How does an antibody grip a patch of loops and short strands where acidic and basic side chains sit among nonpolar ones and exposed backbone? Any polar group it buries needs a partner to replace the water that is lost. The site here belongs to a DUF551 domain-containing protein from Enterobacteriaceae. Every structure and outcome below is computed, and none is measured.

The target sequence is: MLAAAPHDTPALNSVQSVVTVSDAWIPVSERMPIPGVDVLVAKEFFGPGDWRRKVGHVRHEDSGWNIYGASWAPTHWMPLPAAPQEVKGE

The starting antibody Fv is: VH: QVKLVQSGAEVKKPGASVKVSCKASGYTFTKYLIAWVRQAPGQGLEWIGEIHPKYGVTNYAQKFQGRATMTADTSTSTVYMELSSLRSEDTAVYYCAREDIKDNPFAVWGQGTTVTVSS VL: DIQMTQSPSSLSASVGDRVTITCQASQDIIGRLNWYQQKPGKAPKLLIYYANKLESGVPSRFSGSGSGTDYTFTISSLQPEDIATYYCQQGQGRSFTFGGGTKVEIK

Here is the predicted structure of the unmutated complex.
Amino acid sequence: MLAAAPHDTPALNSVQSVVTVSDAWIPVSERMPIPGVDVLVAKEFFGPGDWRRKVGHVRHEDSGWNIYGASWAPTHWMPLPAAPQEVKGE
Amino acid sequence: QVKLVQSGAEVKKPGASVKVSCKASGYTFTKYLIAWVRQAPGQGLEWIGEIHPKYGVTNYAQKFQGRATMTADTSTSTVYMELSSLRSEDTAVYYCAREDIKDNPFAVWGQGTTVTVSS
Amino acid sequence: DIQMTQSPSSLSASVGDRVTITCQASQDIIGRLNWYQQKPGKAPKLLIYYANKLESGVPSRFSGSGSGTDYTFTISSLQPEDIATYYCQQGQGRSFTFGGGTKVEIK
Repeated sequence: MLAAAPHDTPALNSVQSVVTVSDAWIPVSERMPIPGVDVLVAKEFFGPGDWRRKVGHVRHEDSGWNIYGASWAPTHWMPLPAAPQEVKGE
Repeated sequence: QVKLVQSGAEVKKPGASVKVSCKASGYTFTKYLIAWVRQAPGQGLEWIGEIHPKYGVTNYAQKFQGRATMTADTSTSTVYMELSSLRSEDTAVYYCAREDIKDNPFAVWGQGTTVTVSS
Repeated sequence: DIQMTQSPSSLSASVGDRVTITCQASQDIIGRLNWYQQKPGKAPKLLIYYANKLESGVPSRFSGSGSGTDYTFTISSLQPEDIATYYCQQGQGRSFTFGGGTKVEIK
């Protein structure tokens, strides 16, 4: 009986579509994100471990944060993960 | 001093596309977002979207997503807005405006470009 | 998108009257609200930004106030040259939506 082994479709032979996401928060003093691109933002308020996190973007190269639902300026940011992979509407 | 000068009036048929230009002068073009706002005859102001000229990052109002395309040419300090699949409801004056760095108001506006869509 | 409800859509007032125009946002815009004046055939002109800051060169009879979702624009003493349509605009969301406008006339 010919056992056609399922050919291994190389799951990784296509260029990886998953954005490499850093697990490290980036201080705004070290590097700012590209303006207009939404990122995760964070600021520690007055209690140890009171890190508040939201989504926002910088509007200009050196200032002008818009945080959705907040007016504070973040101290740290990191890239958002890629959007869910389902692109076809049904 | 700071100035935005737009291209001239356009007359288009339904289904066509139009591309309006906005040439900036008197400031560092790459530091400021440019927005596009339109106004149909007798109607209010409608925000279409924005572009960051240095990075090419765009953001469109949901209504225009898929029909509006904004680009920038830093060598000529010019922003373009293209609107496709035109309908009679797209008849309007189209403005470009520069977003101020502080608090994001539009203090500088182009003179407007009239686009007429008629059969 | 954040909806902006502007009231009234039109009004008539006498020279010297106090005129009040309101805008209500569908969600908190944290003071990121601008006011524009537009005269026929002209581009809009910025008067007030960030709820209550007067743009340079704008007469002090124009003012703004409010917070959260509720904002007010005031002309303390209406002048003949203030005949125009006035628009609010929010700058908090991804789309910077405008109110529907208020046409101001002298009776």

Numbering runs sequentially along each chain, with no antibody scheme. Binder residues are marked heavy or light, and all others belong to the target. Each trial modifies the best design so far, initially the starting Fv.

## Trial 1

Heavy I101, in CDR-H3, rests against H60 and hydrogen-bonds to it through its backbone. Light R32, in CDR-L1, hydrogen-bonds to N66 and the W65 backbone. Do heavy I101F and light R32M make the association less stable?

Yes, it is predicted to be less stable, and both are dropped. No reliable bound structure emerges, but methionine cannot reproduce arginine's hydrogen bonds, which may contribute.

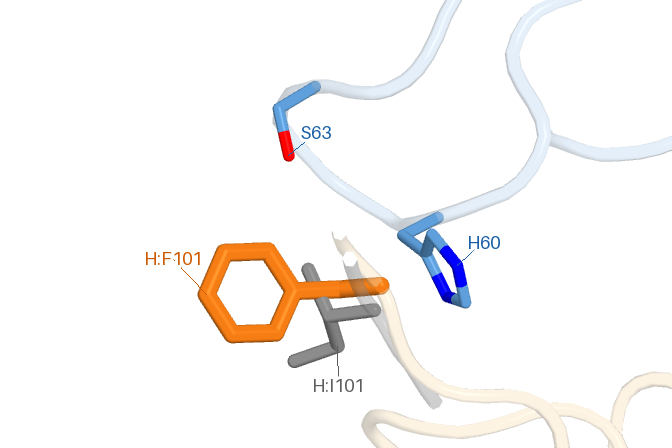
Heavy I101F beside H60 and S63, with the old side chain gray, the new one orange and target residues blue. The close-ups each come from a single predicted structure, whose polar contacts are dashed; the description keeps to bonds found in a majority of the models.

## Trial 2

Heavy E50, in CDR-H2, forms a salt bridge with R59. Is binding enhanced by heavy E50K, combined with heavy I101V beside H60 and light R32A beside W65 and N66?

No, predicted binding is greatly diminished, and the starting design stays. The variant's placement is uncertain. Lysine plausibly repels R59, and alanine gives up hydrogen bonds, but their effects cannot be separated.

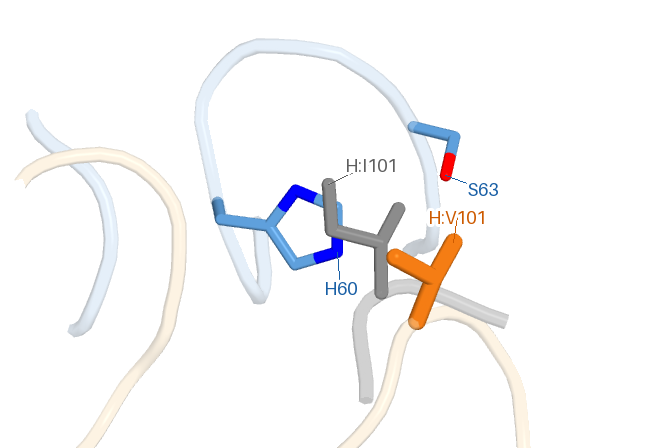
Heavy I101V near H60 and S63.

## Trial 3

In CDR-H2, heavy H52 touches P35, while heavy Y55 covers I34 and P35 and hydrogen-bonds to E61. Are heavy H52S and Y55G, with light R32T beside N66, likely to reinforce the interaction?

No, they are predicted to undermine it severely and are discarded. Without a dependable model of the complex, one can only infer that removing two rings and shortening the arginine sacrifices too much contact.

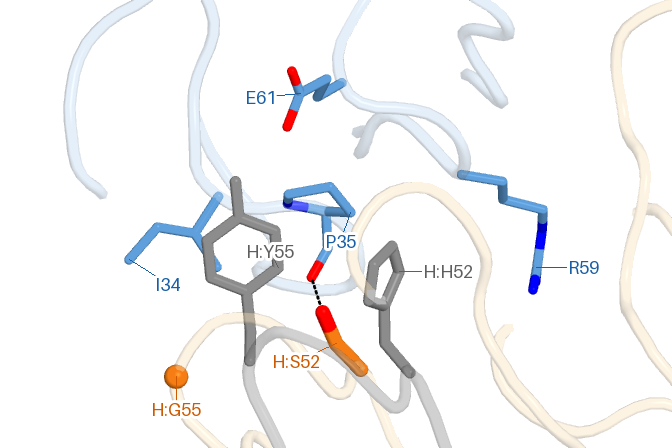
Heavy H52S and Y55G with I34, P35, R59 and E61.

## Trial 4

Heavy L33, in CDR-H1, leans on R59. Light R94, in CDR-L3, pairs with the charge of D38, lies against Y68, and hydrogen-bonds to H57 and the G36 backbone. In which direction do heavy L33Q, light R94Q and, beside H60, heavy I101L push binding?

Sharply downward in the prediction, so none is kept. The bound geometry is unresolved, though losing the D38 salt bridge is a plausible cost.

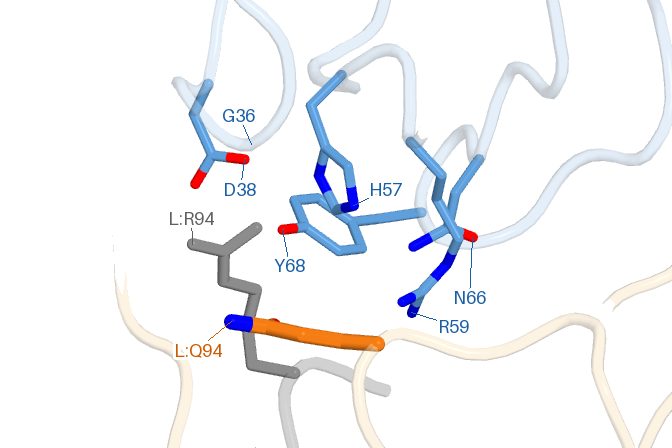
Light R94Q among G36, D38, H57 and Y68.

## Trial 5

Heavy I101 meets H60 with both side chain and backbone. Is it true that heavy I101T alone would boost affinity?

No, predicted affinity stays about level, and isoleucine remains. Threonine still touches H60, although the backbone hydrogen bond disappears, suggesting that this bond is dispensable.

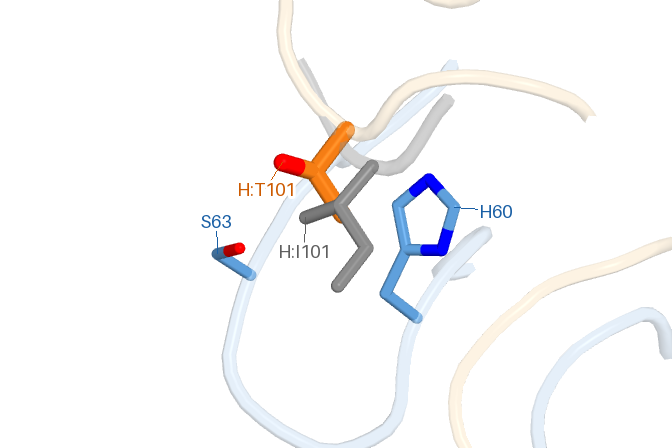
Heavy I101T next to H60 and S63.

## Trial 6

Heavy L33 contacts R59, heavy I101 contacts H60, and light R94 reaches G36, D38, H57 and Y68. Is complex formation favoured or disfavoured by heavy L33G, heavy I101V and light R94K?

Disfavoured, the computation says, and the set is rejected. No trustworthy arrangement shows why. Lysine keeps the charge but may not span arginine's several partners, and glycine may leave a gap beside R59.

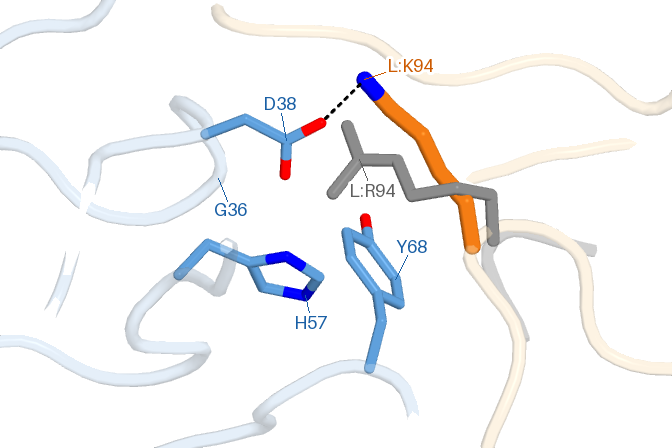
Light R94K with G36, D38, H57 and Y68.

## Trial 7

Light I30, in CDR-L1, sits against A70 and S71, as heavy I101 does against H60. Do heavy I101S and light I30S destabilise the association?

Yes, modelled stability falls, and both isoleucines stay. The variant cannot be placed with confidence, but two small polar side chains probably bury less surface.

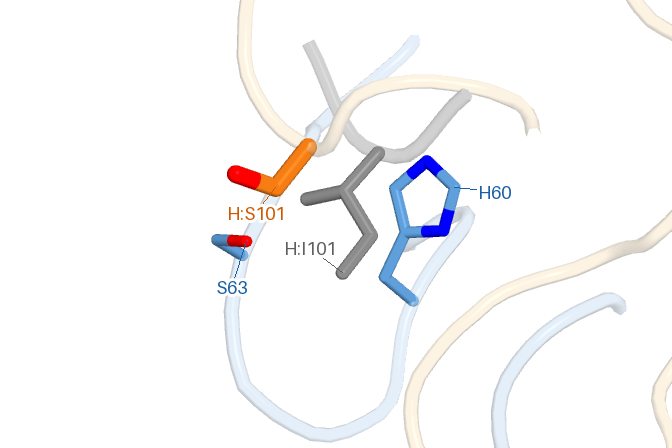
Heavy I101S beside H60 and S63.

## Trial 8

Heavy Y55 hydrogen-bonds to E61, heavy D100 in CDR-H3 only grazes H60, and light R94 bridges to D38. Is binding enhanced by heavy Y55F, heavy D100N and light R94G?

No, it is predicted to be much diminished, and nothing carries forward. No convincing complex is found. Losing the whole arginine side chain is the most drastic change, though the missing tyrosine hydroxyl could also matter.

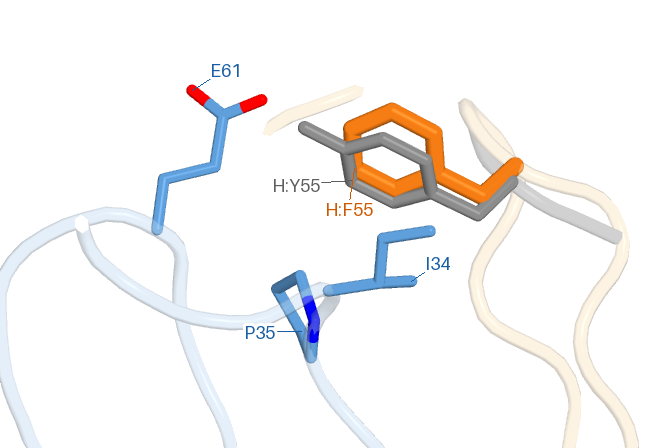
Heavy Y55F near I34, P35 and E61, with the variant laid onto the earlier design's pose.

## Trial 9

Heavy I101 lies against H60, and light I30 against A70 and S71. Are heavy I101T and light I30M likely to reinforce the interaction?

No, the prediction leaves it much as it is, so neither is adopted. Threonine keeps touching H60, and methionine contacts G69 and A70, apparently exchanging one modest contact for another.

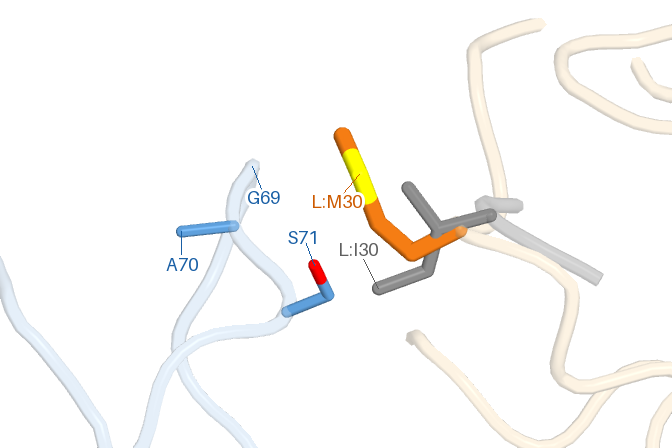
Light I30M alongside G69, A70 and S71.

## Trial 10

Heavy E50 offers its negative charge to R59. Which way does heavy E50Y push binding?

Downward, as computed, and glutamate stays. Although the bound structure is uncertain, this lone substitution suggests that a bulky neutral ring cannot stand in for the salt bridge.

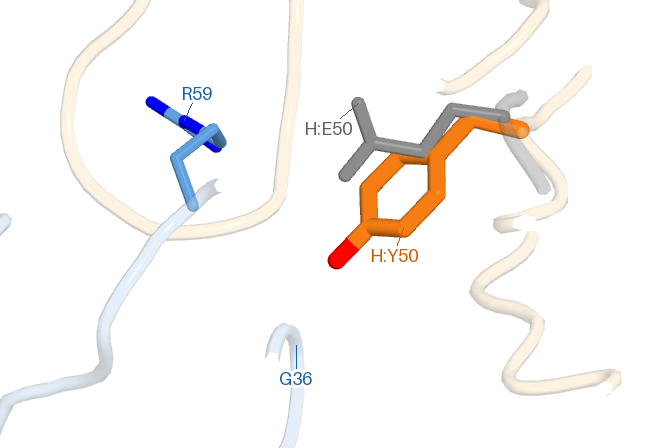
Heavy E50Y near G36 and R59.

## Trial 11

Heavy K54, in CDR-H2, lies along E61 and forms a salt bridge with it. True or false: heavy K54R would boost affinity?

False; expected affinity stays about level, and lysine is retained. Arginine preserves the salt bridge but not the close packing, and heavy I101 loses its backbone bond to H60. Either positive side chain seems adequate here.

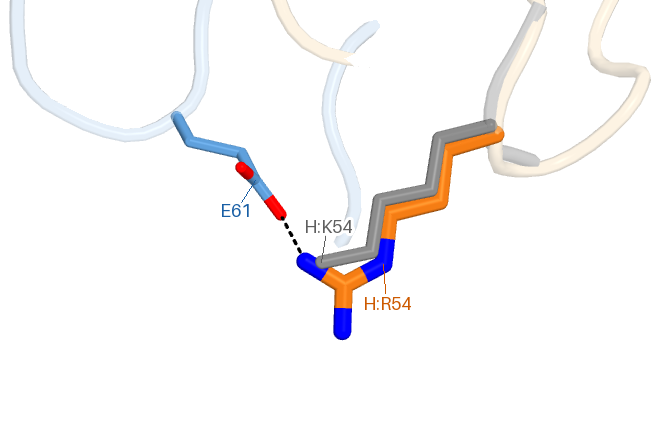
Heavy K54R facing E61.

## Trial 12

Heavy L33 touches R59, heavy I101 touches H60, and heavy N104, in CDR-H3, hydrogen-bonds to N66. Do heavy L33W, I101P and N104D favour or disfavour complex formation?

They are predicted to favour it, and this becomes the best design so far. Tryptophan spreads over P35, G36 and R59 and hydrogen-bonds to the R59 backbone. Proline keeps contact with H60 without the backbone bond, and aspartate hydrogen-bonds to H60 in place of N66. Elsewhere, heavy Y55 settles against E61, light I30 reaches G69, and the light G93 backbone bonds to N66.

Tryptophan offers both a broad face and a hydrogen-bond donor, and proline may stiffen the loop, but no single substitution can claim the gain.

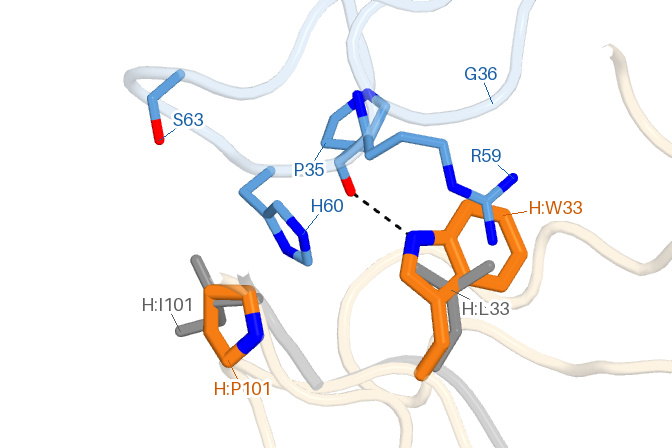
Heavy L33W and I101P with P35, G36, R59 and H60.

## Trial 13

Light I30 now lies across G69, A70 and S71. Does light I30F make the association less stable?

No, the modelled association becomes more stable, and phenylalanine carries forward. It touches the same residues, whose small size probably lets a flat ring approach their backbone. Light R94 also gains hydrogen bonds to Y68 and the G36 backbone, while packing is lost between it and D38, and between heavy K54 and E61. Some of the benefit may therefore be indirect.

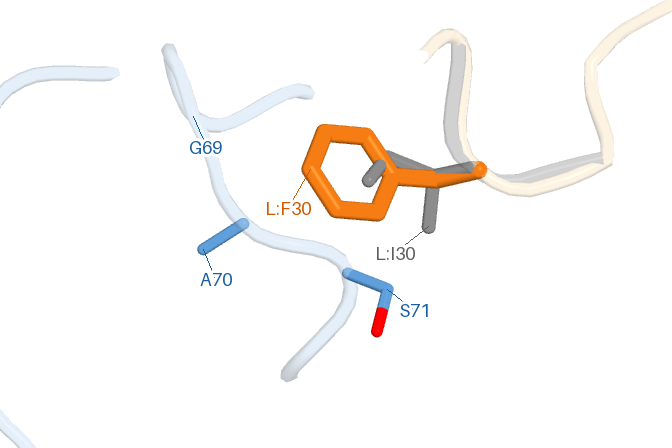
Light I30F against G69, A70 and S71, with the old binder laid onto the new pose.

## Trial 14

Heavy H52 rests on P35, and heavy E99, in CDR-H3, forms a salt bridge with R59. Is binding enhanced by heavy H52F and E99I?

Yes, predicted binding is enhanced, and both join the best design so far. Phenylalanine stays on P35, while isoleucine scarcely reaches R59. Heavy D104 now lies against R59 and forms its own salt bridge, and heavy K54 regains its packing with E61.

With heavy E50 and D104 available, a further acid near R59 may be unnecessary, and a less polar ring may suit proline. Neither substitution is tested alone.

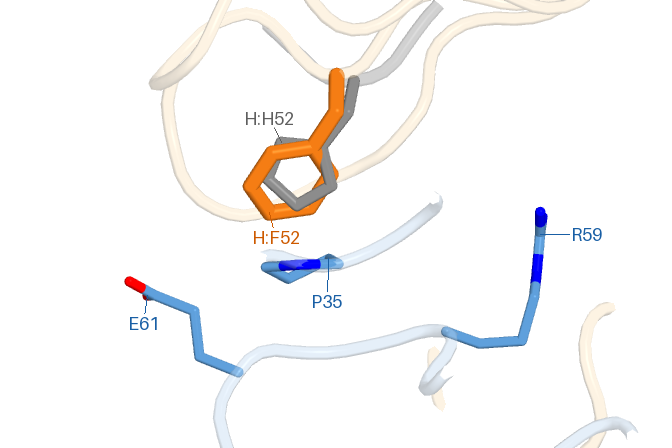
Heavy H52F with P35, R59 and E61.

## Trial 15

Heavy D100 brushes H60, light F30 covers G69 to S71, and light R32 touches N66 and bonds to the W65 backbone. Are heavy D100Y, light F30E and light R32A likely to reinforce the interaction?

No, they are expected to undermine it greatly and are set aside. None of the new residues holds a consistent target contact. Hydrogen bonds from light G91 to N66 and light Q92 to I67 vanish, as does heavy K54's packing with E61. This suggests a wider loosening of the light chain's hold.

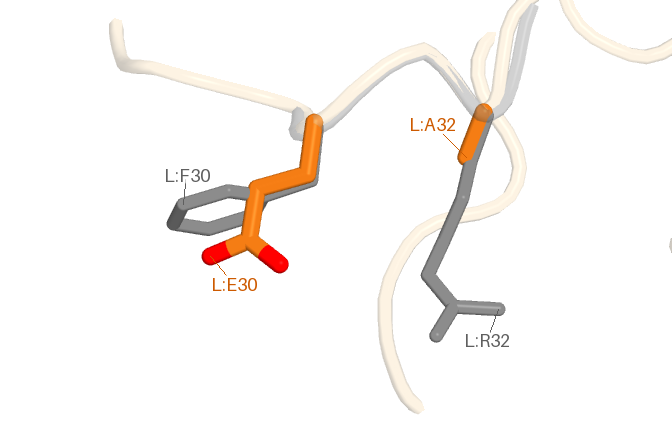
Light F30E and R32A, with the old binder laid onto the new pose and no target residue close enough to draw.

## Trial 16

Heavy D104 forms a salt bridge with R59 and a hydrogen bond with H60. In which direction does heavy D104E push binding?

Essentially nowhere; predicted binding stays put, and aspartate remains. Glutamate keeps the same contacts, and light Q92 adds a hydrogen bond to N66 without evident benefit. Either length of acid appears to fit.

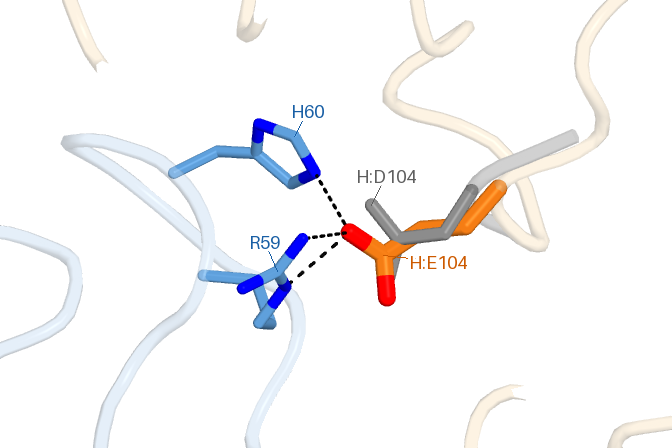
Heavy D104E beside R59 and H60.

## What the target asks of a binder

The overall best design comes from trial 14 and carries heavy L33W, H52F, E99I, I101P and N104D with light I30F. It is predicted to bind far better than the start, although confidence in its modelled interface is only moderate.

Its sequence is: VH: QVKLVQSGAEVKKPGASVKVSCKASGYTFTKYWIAWVRQAPGQGLEWIGEIFPKYGVTNYAQKFQGRATMTADTSTSTVYMELSSLRSEDTAVYYCARIDPKDDPFAVWGQGTTVTVSS VL: DIQMTQSPSSLSASVGDRVTITCQASQDIFGRLNWYQQKPGKAPKLLIYYANKLESGVPSRFSGSGSGTDYTFTISSLQPEDIATYYCQQGQGRSFTFGGGTKVEIK

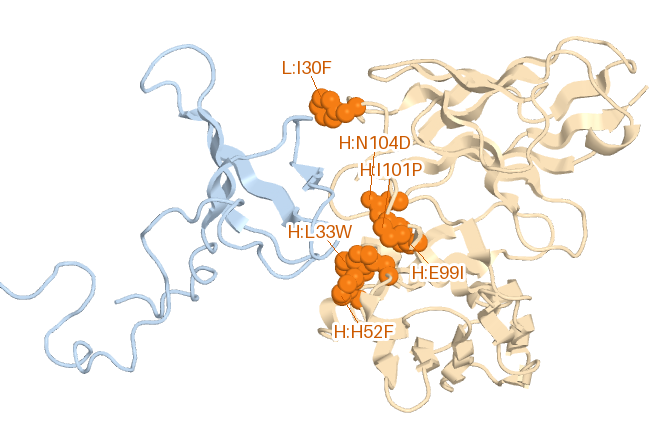
The final complex, with the target pale blue, the binder pale orange and side chains that differ from the start as orange spheres.

The predictions favour surrounding R59 with acids and aromatic rings: glutamate at heavy 50, either acid at heavy 104, tryptophan at heavy 33 and the unvaried light F96. In that setting heavy 99 can be nonpolar, with proline at heavy 101 against H60. They also favour rings over the target's loops, with heavy F52 and Y55 on P35 and light F30 across G69 to S71. Either lysine or arginine at heavy 54 serves E61.

On the light chain, the predictions support keeping R32 against the target's W65 and N66, and light R94 against G36, D38 and Y68, alongside the CDR-L3 hydrogen bonds to N66 and I67. Every variant replacing either arginine fares worse, though always with other substitutions present. The changes to avoid, on this evidence, are removing those arginines, replacing the acid at heavy 50, and trimming several contacting side chains to small ones at once.